Sequence variants of a minibinder against UBC9

The target was the SUMO-conjugating enzyme UBC9 from leotiomyceta.

Target sequence: MSLSQDRIMEELRKWRKKPLFGFYARPYRNRQGVRDMKKWECGIPGKAGTMWEGGLFKLTMTFPEEYPTKPPKCKFDPPLFHPNVFPKTGTVCLSILKEDESWSAGFSIKEILLGIQELLDNPNPESPAQDKPYHLLKKDPAAYRKRIRRVVKENPFIQE

Starting minibinder sequence: MSKAVEEVLTRYDRSEEEKDKIREIVKKNRISYIRLIFVYQEGAQAGYEDYVEGVLAQYEKYKSFSDEEIAEEYKKKFREHAAEQ

In silico complex, binder last:
Amino acid sequence: MSLSQDRIMEELRKWRKKPLFGFYARPYRNRQGVRDMKKWECGIPGKAGTMWEGGLFKLTMTFPEEYPTKPPKCKFDPPLFHPNVFPKTGTVCLSILKEDESWSAGFSIKEILLGIQELLDNPNPESPAQDKPYHLLKKDPAAYRKRIRRVVKENPFIQE
Amino acid sequence: MSKAVEEVLTRYDRSEEEKDKIREIVKKNRISYIRLIFVYQEGAQAGYEDYVEGVLAQYEKYKSFSDEEIAEEYKKKFREHAAEQ
Repeated sequence: MSLSQDRIMEELRKWRKKPLFGFYARPYRNRQGVRDMKKWECGIPGKAGTMWEGGLFKLTMTFPEEYPTKPPKCKFDPPLFHPNVFPKTGTVCLSILKEDESWSAGFSIKEILLGIQELLDNPNPESPAQDKPYHLLKKDPAAYRKRIRRVVKENPFIQE
Repeated sequence: MSKAVEEVLTRYDRSEEEKDKIREIVKKNRISYIRLIFVYQEGAQAGYEDYVEGVLAQYEKYKSFSDEEIAEEYKKKFREHAAEQ
């Protein structure tokens, strides 16, 4: 069993014991029901008090063999309308997810997901990844907020 | 079983046996989507290692709440947990 697999199993144990309220995170299961421990399906709710509130945004976490030395790759699926999300892949551009910036092998999956949640309403102008939301936010903040409210309606936490 | 309810059942990576027990509870009591989300989350936060036991305990605790009251209680707790993180 690899070092990465041992760490991922420990993170799953910690998550199951006390999951973040409103979030979900689970290993992907193939058609035979076998778990792929290196690919997780996560749900990140929009933070309370922000324009993102009421949404639940799907994200995949893919763990490289070098995890936890190297960060997991986190992608919104489908790609989310956000300045720091790459439009074609959905990849999240965030310093704690970059080996050469602020990644730490000690970060829990909970800390990663909370960091991504915080990014939603606190975009980083120094790391633009998606042109439309970046420029809309700069030129017309009211229109940006209206667009995000539509994104929330398209990704509701409570469905029927 | 609705698509929304099945999605909630998969969130916590539980065995099919555990999920079947929850499906039975949902059917018997006609538990709504929002109520199921709430009681799952509350059971986990209350520290129940047995998820079925946790769901049942929270369902009974909040049985008198309407679905509207459940939705409001969820929003309240969501804000409280966000403040504690």

All structures and binding outcomes described here were predicted by computation, and none rests on a measurement.

The first round put tryptophan in place of His81, a residue in the binder's fifth helix that rested against target Phe21. Predicted binding was essentially unchanged, and the starting design remained the running best. The larger ring reached target Leu20 and Phe23 as well as Phe21, while binder Gln85 lost touch with target Leu114. The gain and the loss may have offset each other.

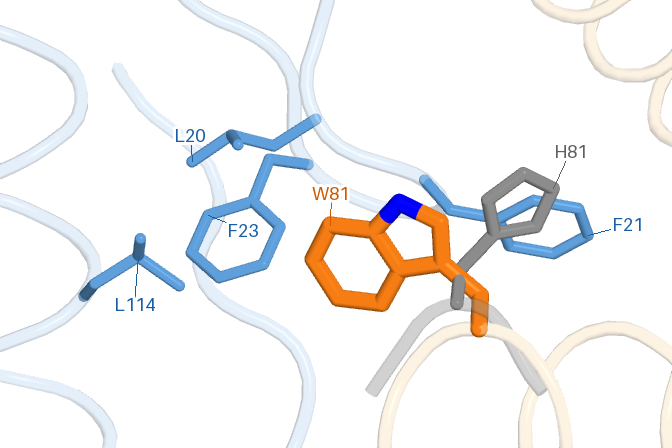
Tryptophan (orange) in place of binder His81 (gray), with target Leu20, Phe21, Phe23 and Leu114 in blue. Here and below, any dashes link polar atoms that lie close in one sampled model; the description keeps to bonds found in a majority of the models.

Leucine was next tried in place of Ile34, which lay against target Ile158 from the binder's third helix. Predicted affinity stayed about level, and the mutation was not kept. Leucine met the same target residue, suggesting that either aliphatic shape could supply this hydrophobic contact.

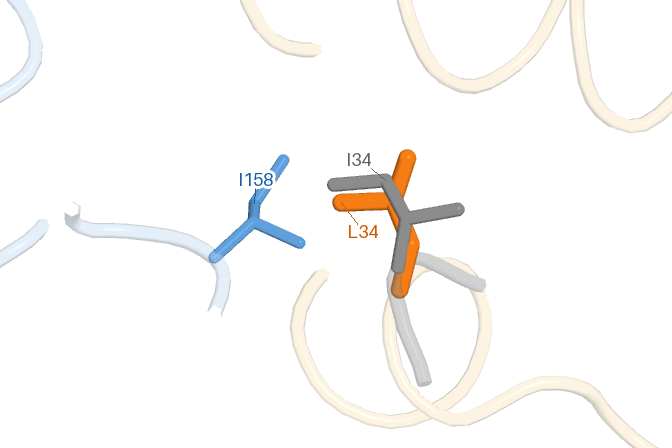
Leucine in place of binder Ile34, beside target Ile158.

The third round put proline in place of Arg11, which leaned on target Tyr24 from the binder's first helix. Computed binding went down sharply, and the arginine was retained. No reliable bound arrangement emerged, so new contacts could not be assigned. Proline lacks an amide hydrogen and restricts the backbone, and it may have distorted the end of this helix.

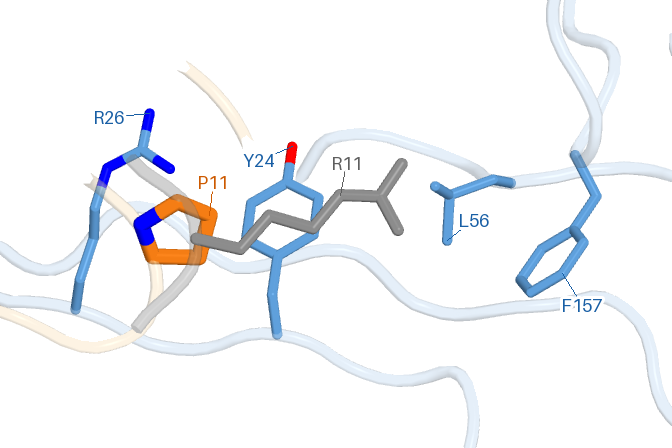
Proline in place of binder Arg11, with target Tyr24, Arg26, Leu56 and Phe157.

Round four tested leucine in place of Ile37, a residue of the binder's third helix that touched target Phe157. Predicted affinity increased, and this variant became the running best. Leucine kept the contact with Phe157, while binder Phe78 gained one with that same ring and left target Ala48. Moving the side-chain branch one carbon outward may have let the hydrophobic residues fit together better around Phe157.

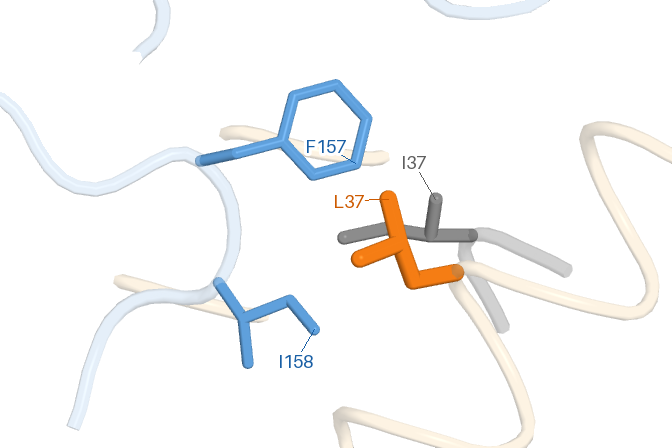
Leucine in place of binder Ile37, near target Phe157 and Ile158.

In round five, asparagine stood in place of Gln45 in the binder's third helix, where the glutamine had hydrogen-bonded to the backbone of target Pro19 and touched target Phe21. The variant was predicted to bind more weakly and was set aside. Asparagine only grazed those two residues. Binder Phe78 also shifted from target Phe157 back to Ala48, and binder Ala82 parted from target Lys47. Asparagine carries the same amide on a side chain one carbon shorter, and probably could not span the gap to the target loop.

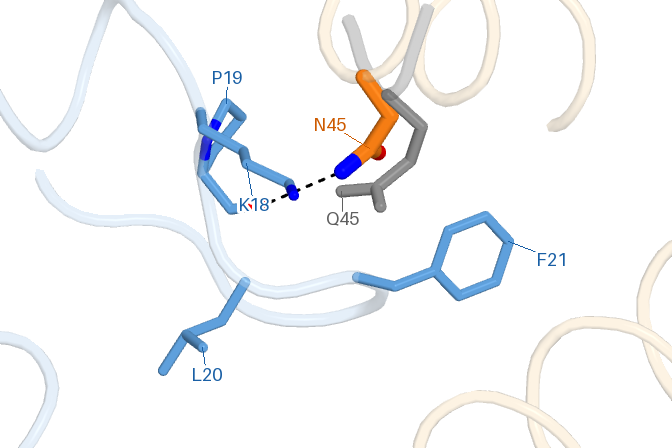
Asparagine in place of binder Gln45, with target Lys18, Pro19, Leu20 and Phe21.

The sixth round introduced glutamine in place of Ala82, which sat in the binder's fifth helix against target Lys47. Predicted binding was greatly improved, and the mutation joined Leu37 in the running best. Glutamine lay along target Lys47 and Ala48 and formed hydrogen bonds to the Ala48 backbone and to target Gln117. Binder Tyr74 and Lys75 also reached target Ile158, and binder Phe78 regained Ala48. The long polar side chain engaged partners beyond the reach of a methyl group, which likely anchored this helix more firmly.

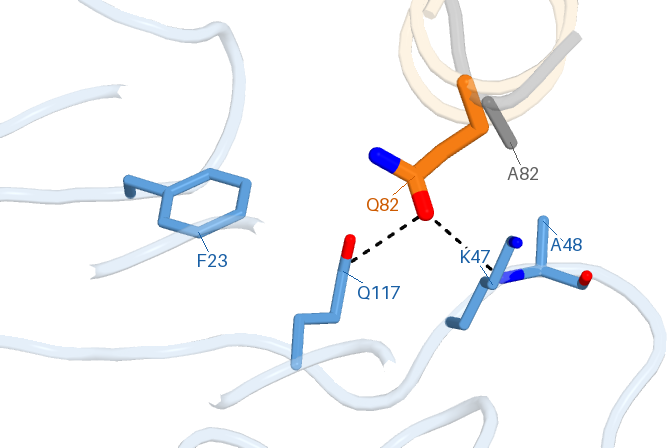
Glutamine in place of binder Ala82, among target Phe23, Lys47, Ala48 and Gln117.

Glutamate was then put in place of Lys61, a residue in the binder's fourth helix with no persistent contact with the target. Computed binding hardly moved, and the lysine stayed. Glutamate found no partner either, so the charge reversal was presumably too far from the interface to matter.

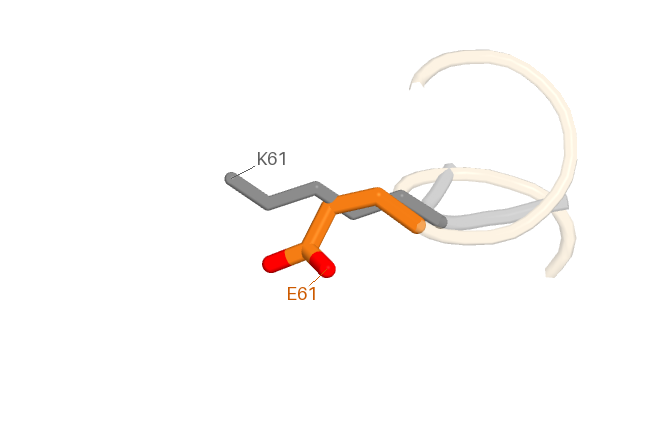
Glutamate in place of binder Lys61, with no target residue near enough to be drawn.

Round eight placed leucine in the position of binder His81, the fifth-helix neighbor of target Phe21. Predicted affinity decreased, leaving the running best as it was. Leucine still met Phe21, but binder Tyr74 lost target Ile158 and binder Phe78 lost target Phe157. The hydrogen bond from binder Tyr33 moved along the target backbone from Gln159 to Phe157. Since tryptophan had been tolerated, a flat ring may suit this position better than an aliphatic group.

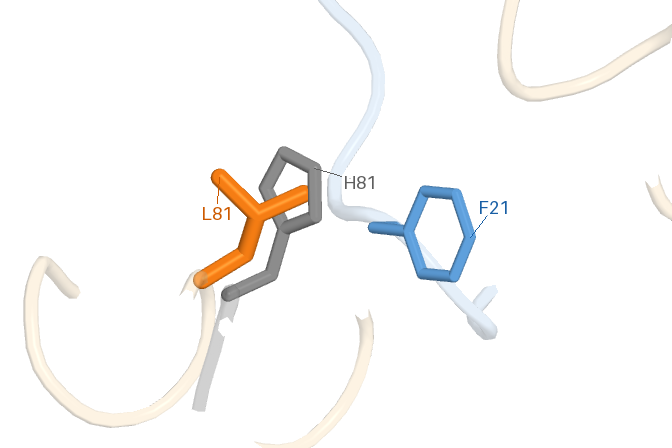
Leucine in place of binder His81, next to target Phe21.

The ninth round tried arginine in place of Tyr74, which bridged target Phe21, Phe157 and Ile158 from the binder's fifth helix. Computed binding went down, and the mutation was dropped. Arginine touched Phe157 and Ile158 but not Phe21. Binder Gln41 lost its hydrogen bond to the backbone of target Gly22, and binder Lys75 and Phe78 came away from target Ile158 and Phe157, respectively. A flexible, charged chain was probably a poor substitute for a ring between these hydrophobic surfaces.

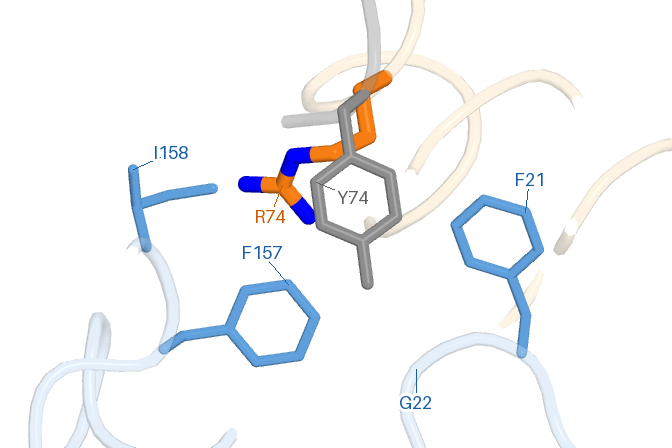
Arginine in place of binder Tyr74, with target Phe21, Gly22, Phe157 and Ile158.

In round ten, methionine was put in place of binder His81, whose ring lay against target Phe21. The variant was predicted to bind much more weakly, so histidine remained. Methionine preserved the Phe21 contact, and binder Phe78 picked up target Gly22. Binder Gln85 left target Leu114 for Leu20 and a hydrogen bond to the Phe21 backbone. The direction agreed with a preference for a ring at position 81, but the contacts did not explain the size of the drop.

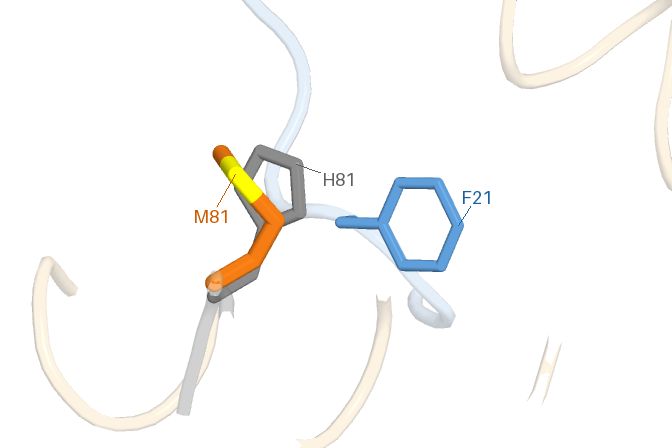
Methionine in place of binder His81, beside target Phe21.

Round eleven tested isoleucine in place of binder Tyr74, the residue spanning target Phe21, Phe157 and Ile158. Predicted binding was reduced, and the tyrosine was kept. Isoleucine merely brushed the two phenylalanines. Along the same binder helix, Lys75 lost target Ile158, Phe78 lost target Ala48, and Arg79 lost its salt bridge to target Glu53. New contacts elsewhere with target Phe157 and Glu160 apparently did not compensate. Together with the arginine variant, this suggested that the position needed the reach and breadth of an aromatic side chain, beyond hydrophobicity alone.

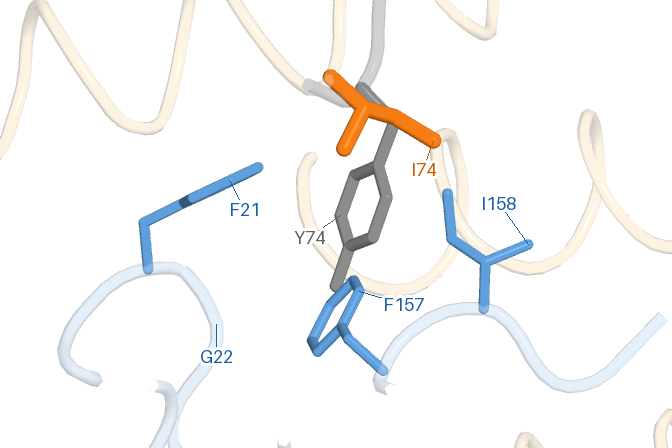
Isoleucine in place of binder Tyr74, with target Phe21, Gly22, Phe157 and Ile158.

The twelfth round put isoleucine back in place of binder Leu37, which by then made only glancing contact with target Phe157. Predicted affinity decreased, and leucine stayed in the running best. Isoleucine itself sat more fully against Phe157, but binder Phe78 lost that ring, and binder Tyr74 and Lys75 lost target Ile158. As in round four, the advantage of leucine seemed to lie in how it let the fifth helix settle onto the target.

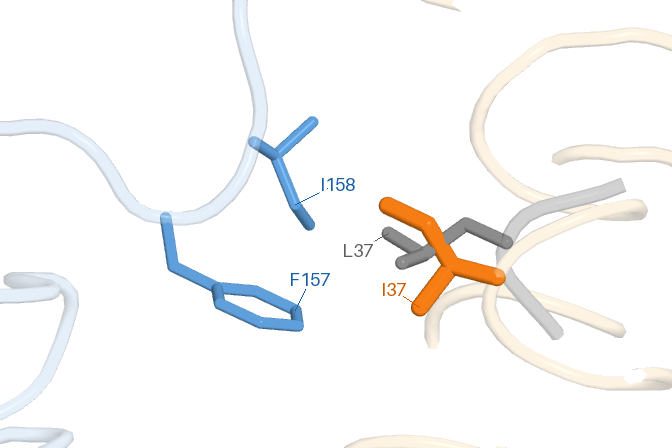
Isoleucine in place of binder Leu37, near target Phe157 and Ile158.

Next came arginine in place of Tyr51, a residue of the binder's fourth helix that had no lasting target contact in the running best. Computed binding went up, and the mutation was carried forward. Arginine formed a hydrogen bond to the backbone of target Arg16, a link that the tyrosine had made in the starting design. A long, flexible side chain with several hydrogen-bond donors could plausibly reach that backbone more reliably.

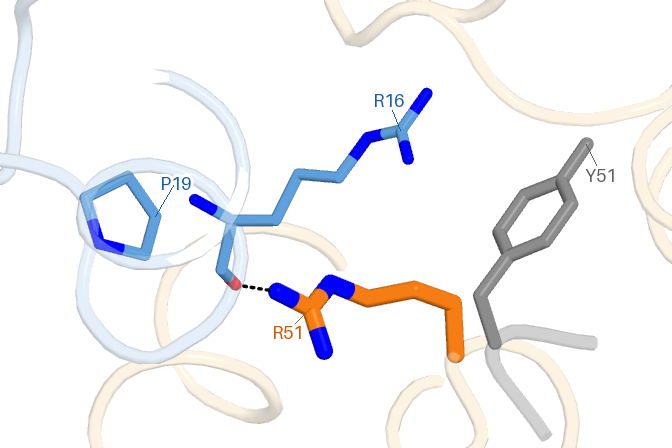
Arginine in place of binder Tyr51, with target Arg16 and Pro19.

Round fourteen introduced tyrosine in place of Lys77, which ran alongside target Phe21 from the binder's fifth helix. Predicted affinity decreased steeply, and the variant was discarded. Tyrosine also touched Phe21, and binder Tyr12 gained target Pro19. However, hydrogen bonds from binder Thr10 to target Arg26 and from binder Tyr33 to target Gln159 disappeared, as did the contact of binder Lys75 with target Ile158. Another bulky ring may have crowded the residues around Phe21 and shifted the binder.

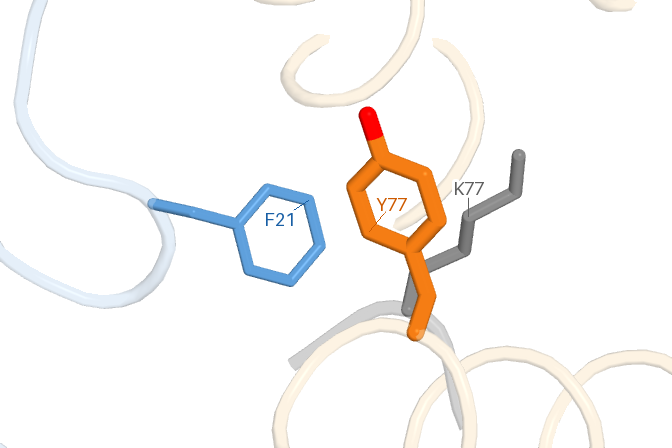
Tyrosine in place of binder Lys77, next to target Phe21.

In the fifteenth round, tyrosine was put in place of binder Arg11, the first-helix residue resting on target Tyr24. This variant was predicted to bind more tightly and became the running best. The tyrosine kept the Tyr24 contact, and its backbone hydrogen-bonded to that of target Ala25. Target Arg26 gained a salt bridge from binder Glu7 and traded its bond with the backbone of binder Thr10 for a side-chain hydrogen bond and close packing. Binder Arg14 no longer held its positive charge close to target Arg16. Pairing two aromatic rings may have seated the helix better along this target strand.

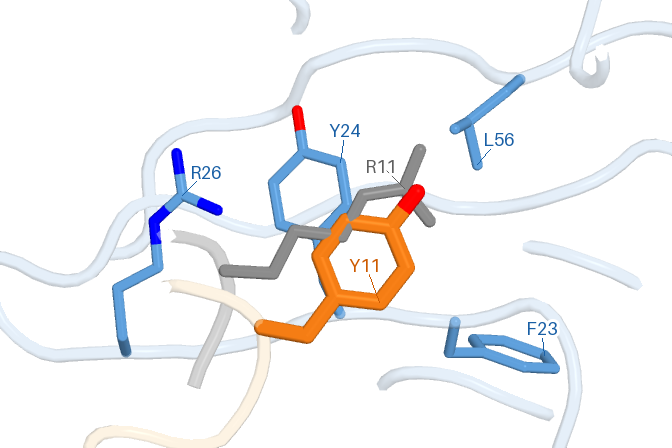
Tyrosine in place of binder Arg11, with target Phe23, Tyr24, Arg26 and Leu56.

Round sixteen tried asparagine in place of Gln41, which touched target Phe21 from the binder's third helix and hydrogen-bonded to the backbone of target Gly22. Predicted binding was reduced, and glutamine was retained. Asparagine made both of the same contacts, yet binder Glu7, Tyr11 and Tyr12 lost their links to target Arg26, Ala25 and Trp15, respectively. The shorter side chain may have held its partners only by drawing the binder out of position elsewhere.

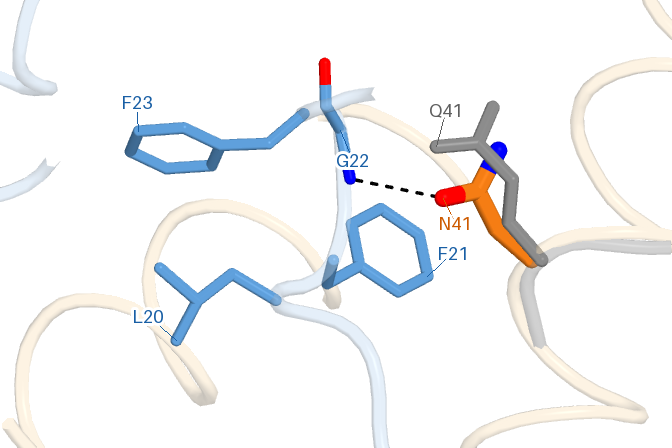
Asparagine in place of binder Gln41, with target Leu20, Phe21, Gly22 and Phe23.

Alanine was then tested in place of Tyr12, a binder loop residue lying against target Trp15 and Pro19. Computed binding stayed about the same, and the running best was not replaced. Alanine only skimmed target Trp15, Arg16, Pro19 and Ala25, and the backbone of binder Gln45 lost a hydrogen bond to target Lys18. The tyrosine ring thus appeared to contribute little on balance, despite its contacts.

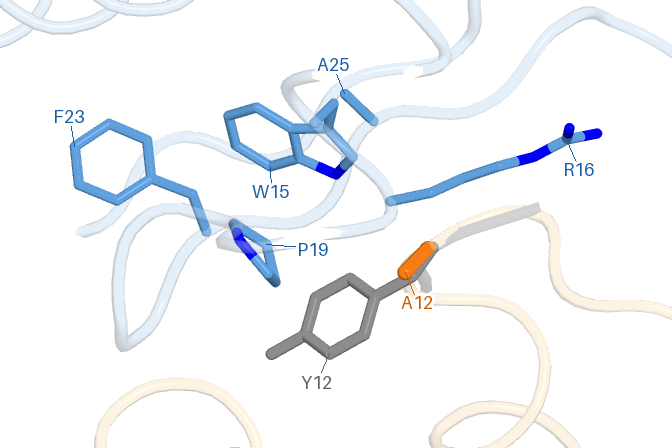
Alanine in place of binder Tyr12, with target Trp15, Arg16, Pro19, Phe23 and Ala25.

Round eighteen put leucine in place of the same binder Tyr12, again removing the ring that met target Trp15 and Pro19. Predicted affinity decreased, so the tyrosine stayed. Leucine made only a faint contact with target Arg26, which lost its side-chain interactions with binder Glu7 and Thr10 and returned to the Thr10 backbone. Binder Tyr11 gained target Leu56, but binder Arg14 again approached the like charge of target Arg16. Because alanine was tolerated, the cost probably came from the branched side chain disturbing the loop rather than from the missing ring.

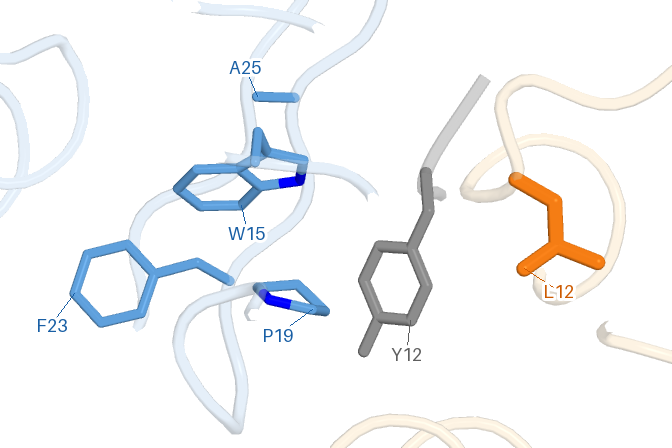
Leucine in place of binder Tyr12, with target Trp15, Pro19, Phe23 and Ala25.

The best design overall was that of round fifteen, which carried Tyr11, Leu37, Arg51 and Gln82. It was predicted to bind far more tightly than the starting design, and its interface was modelled with confidence.

Final minibinder sequence: MSKAVEEVLTYYDRSEEEKDKIREIVKKNRISYIRLLFVYQEGAQAGYEDRVEGVLAQYEKYKSFSDEEIAEEYKKKFREHQAEQ

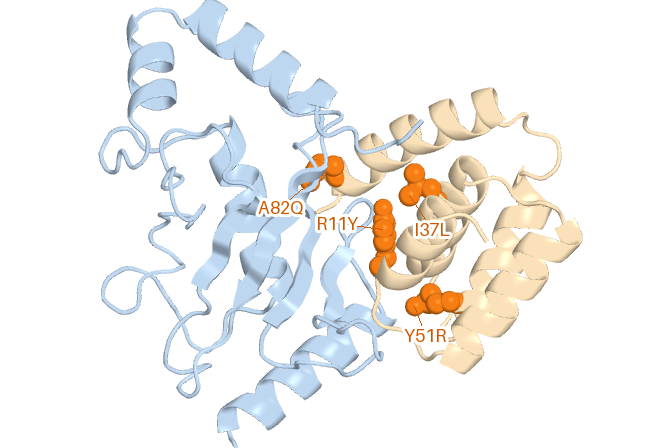
The final complex, with the target in pale blue, the binder in pale orange and the side chains that differ from the start as orange spheres.

Taken together, the predictions favored a binder that enclosed target Phe21 and covered the neighboring hydrophobic patch of target Phe157 and Ile158. On the binder, this meant an aromatic residue at position 74, a ring such as histidine or tryptophan at 81, lysine rather than tyrosine at 77, and leucine rather than isoleucine at 37. Around that core, they favored polar side chains long enough to reach the target's backbone or its Gln117, namely glutamine at binder positions 41, 45 and 82 and arginine at 51. Glutamine at 82 gave the largest single gain in predicted affinity, and tyrosine at binder position 11 was the preferred partner for target Tyr24. Binder positions 34 and 61 tolerated the mutations tried, as position 12 did alanine. The predictions disfavored shortening the glutamines at 41 and 45, aliphatic side chains at 74 or 81, arginine at 74, leucine at 12 and proline at 11.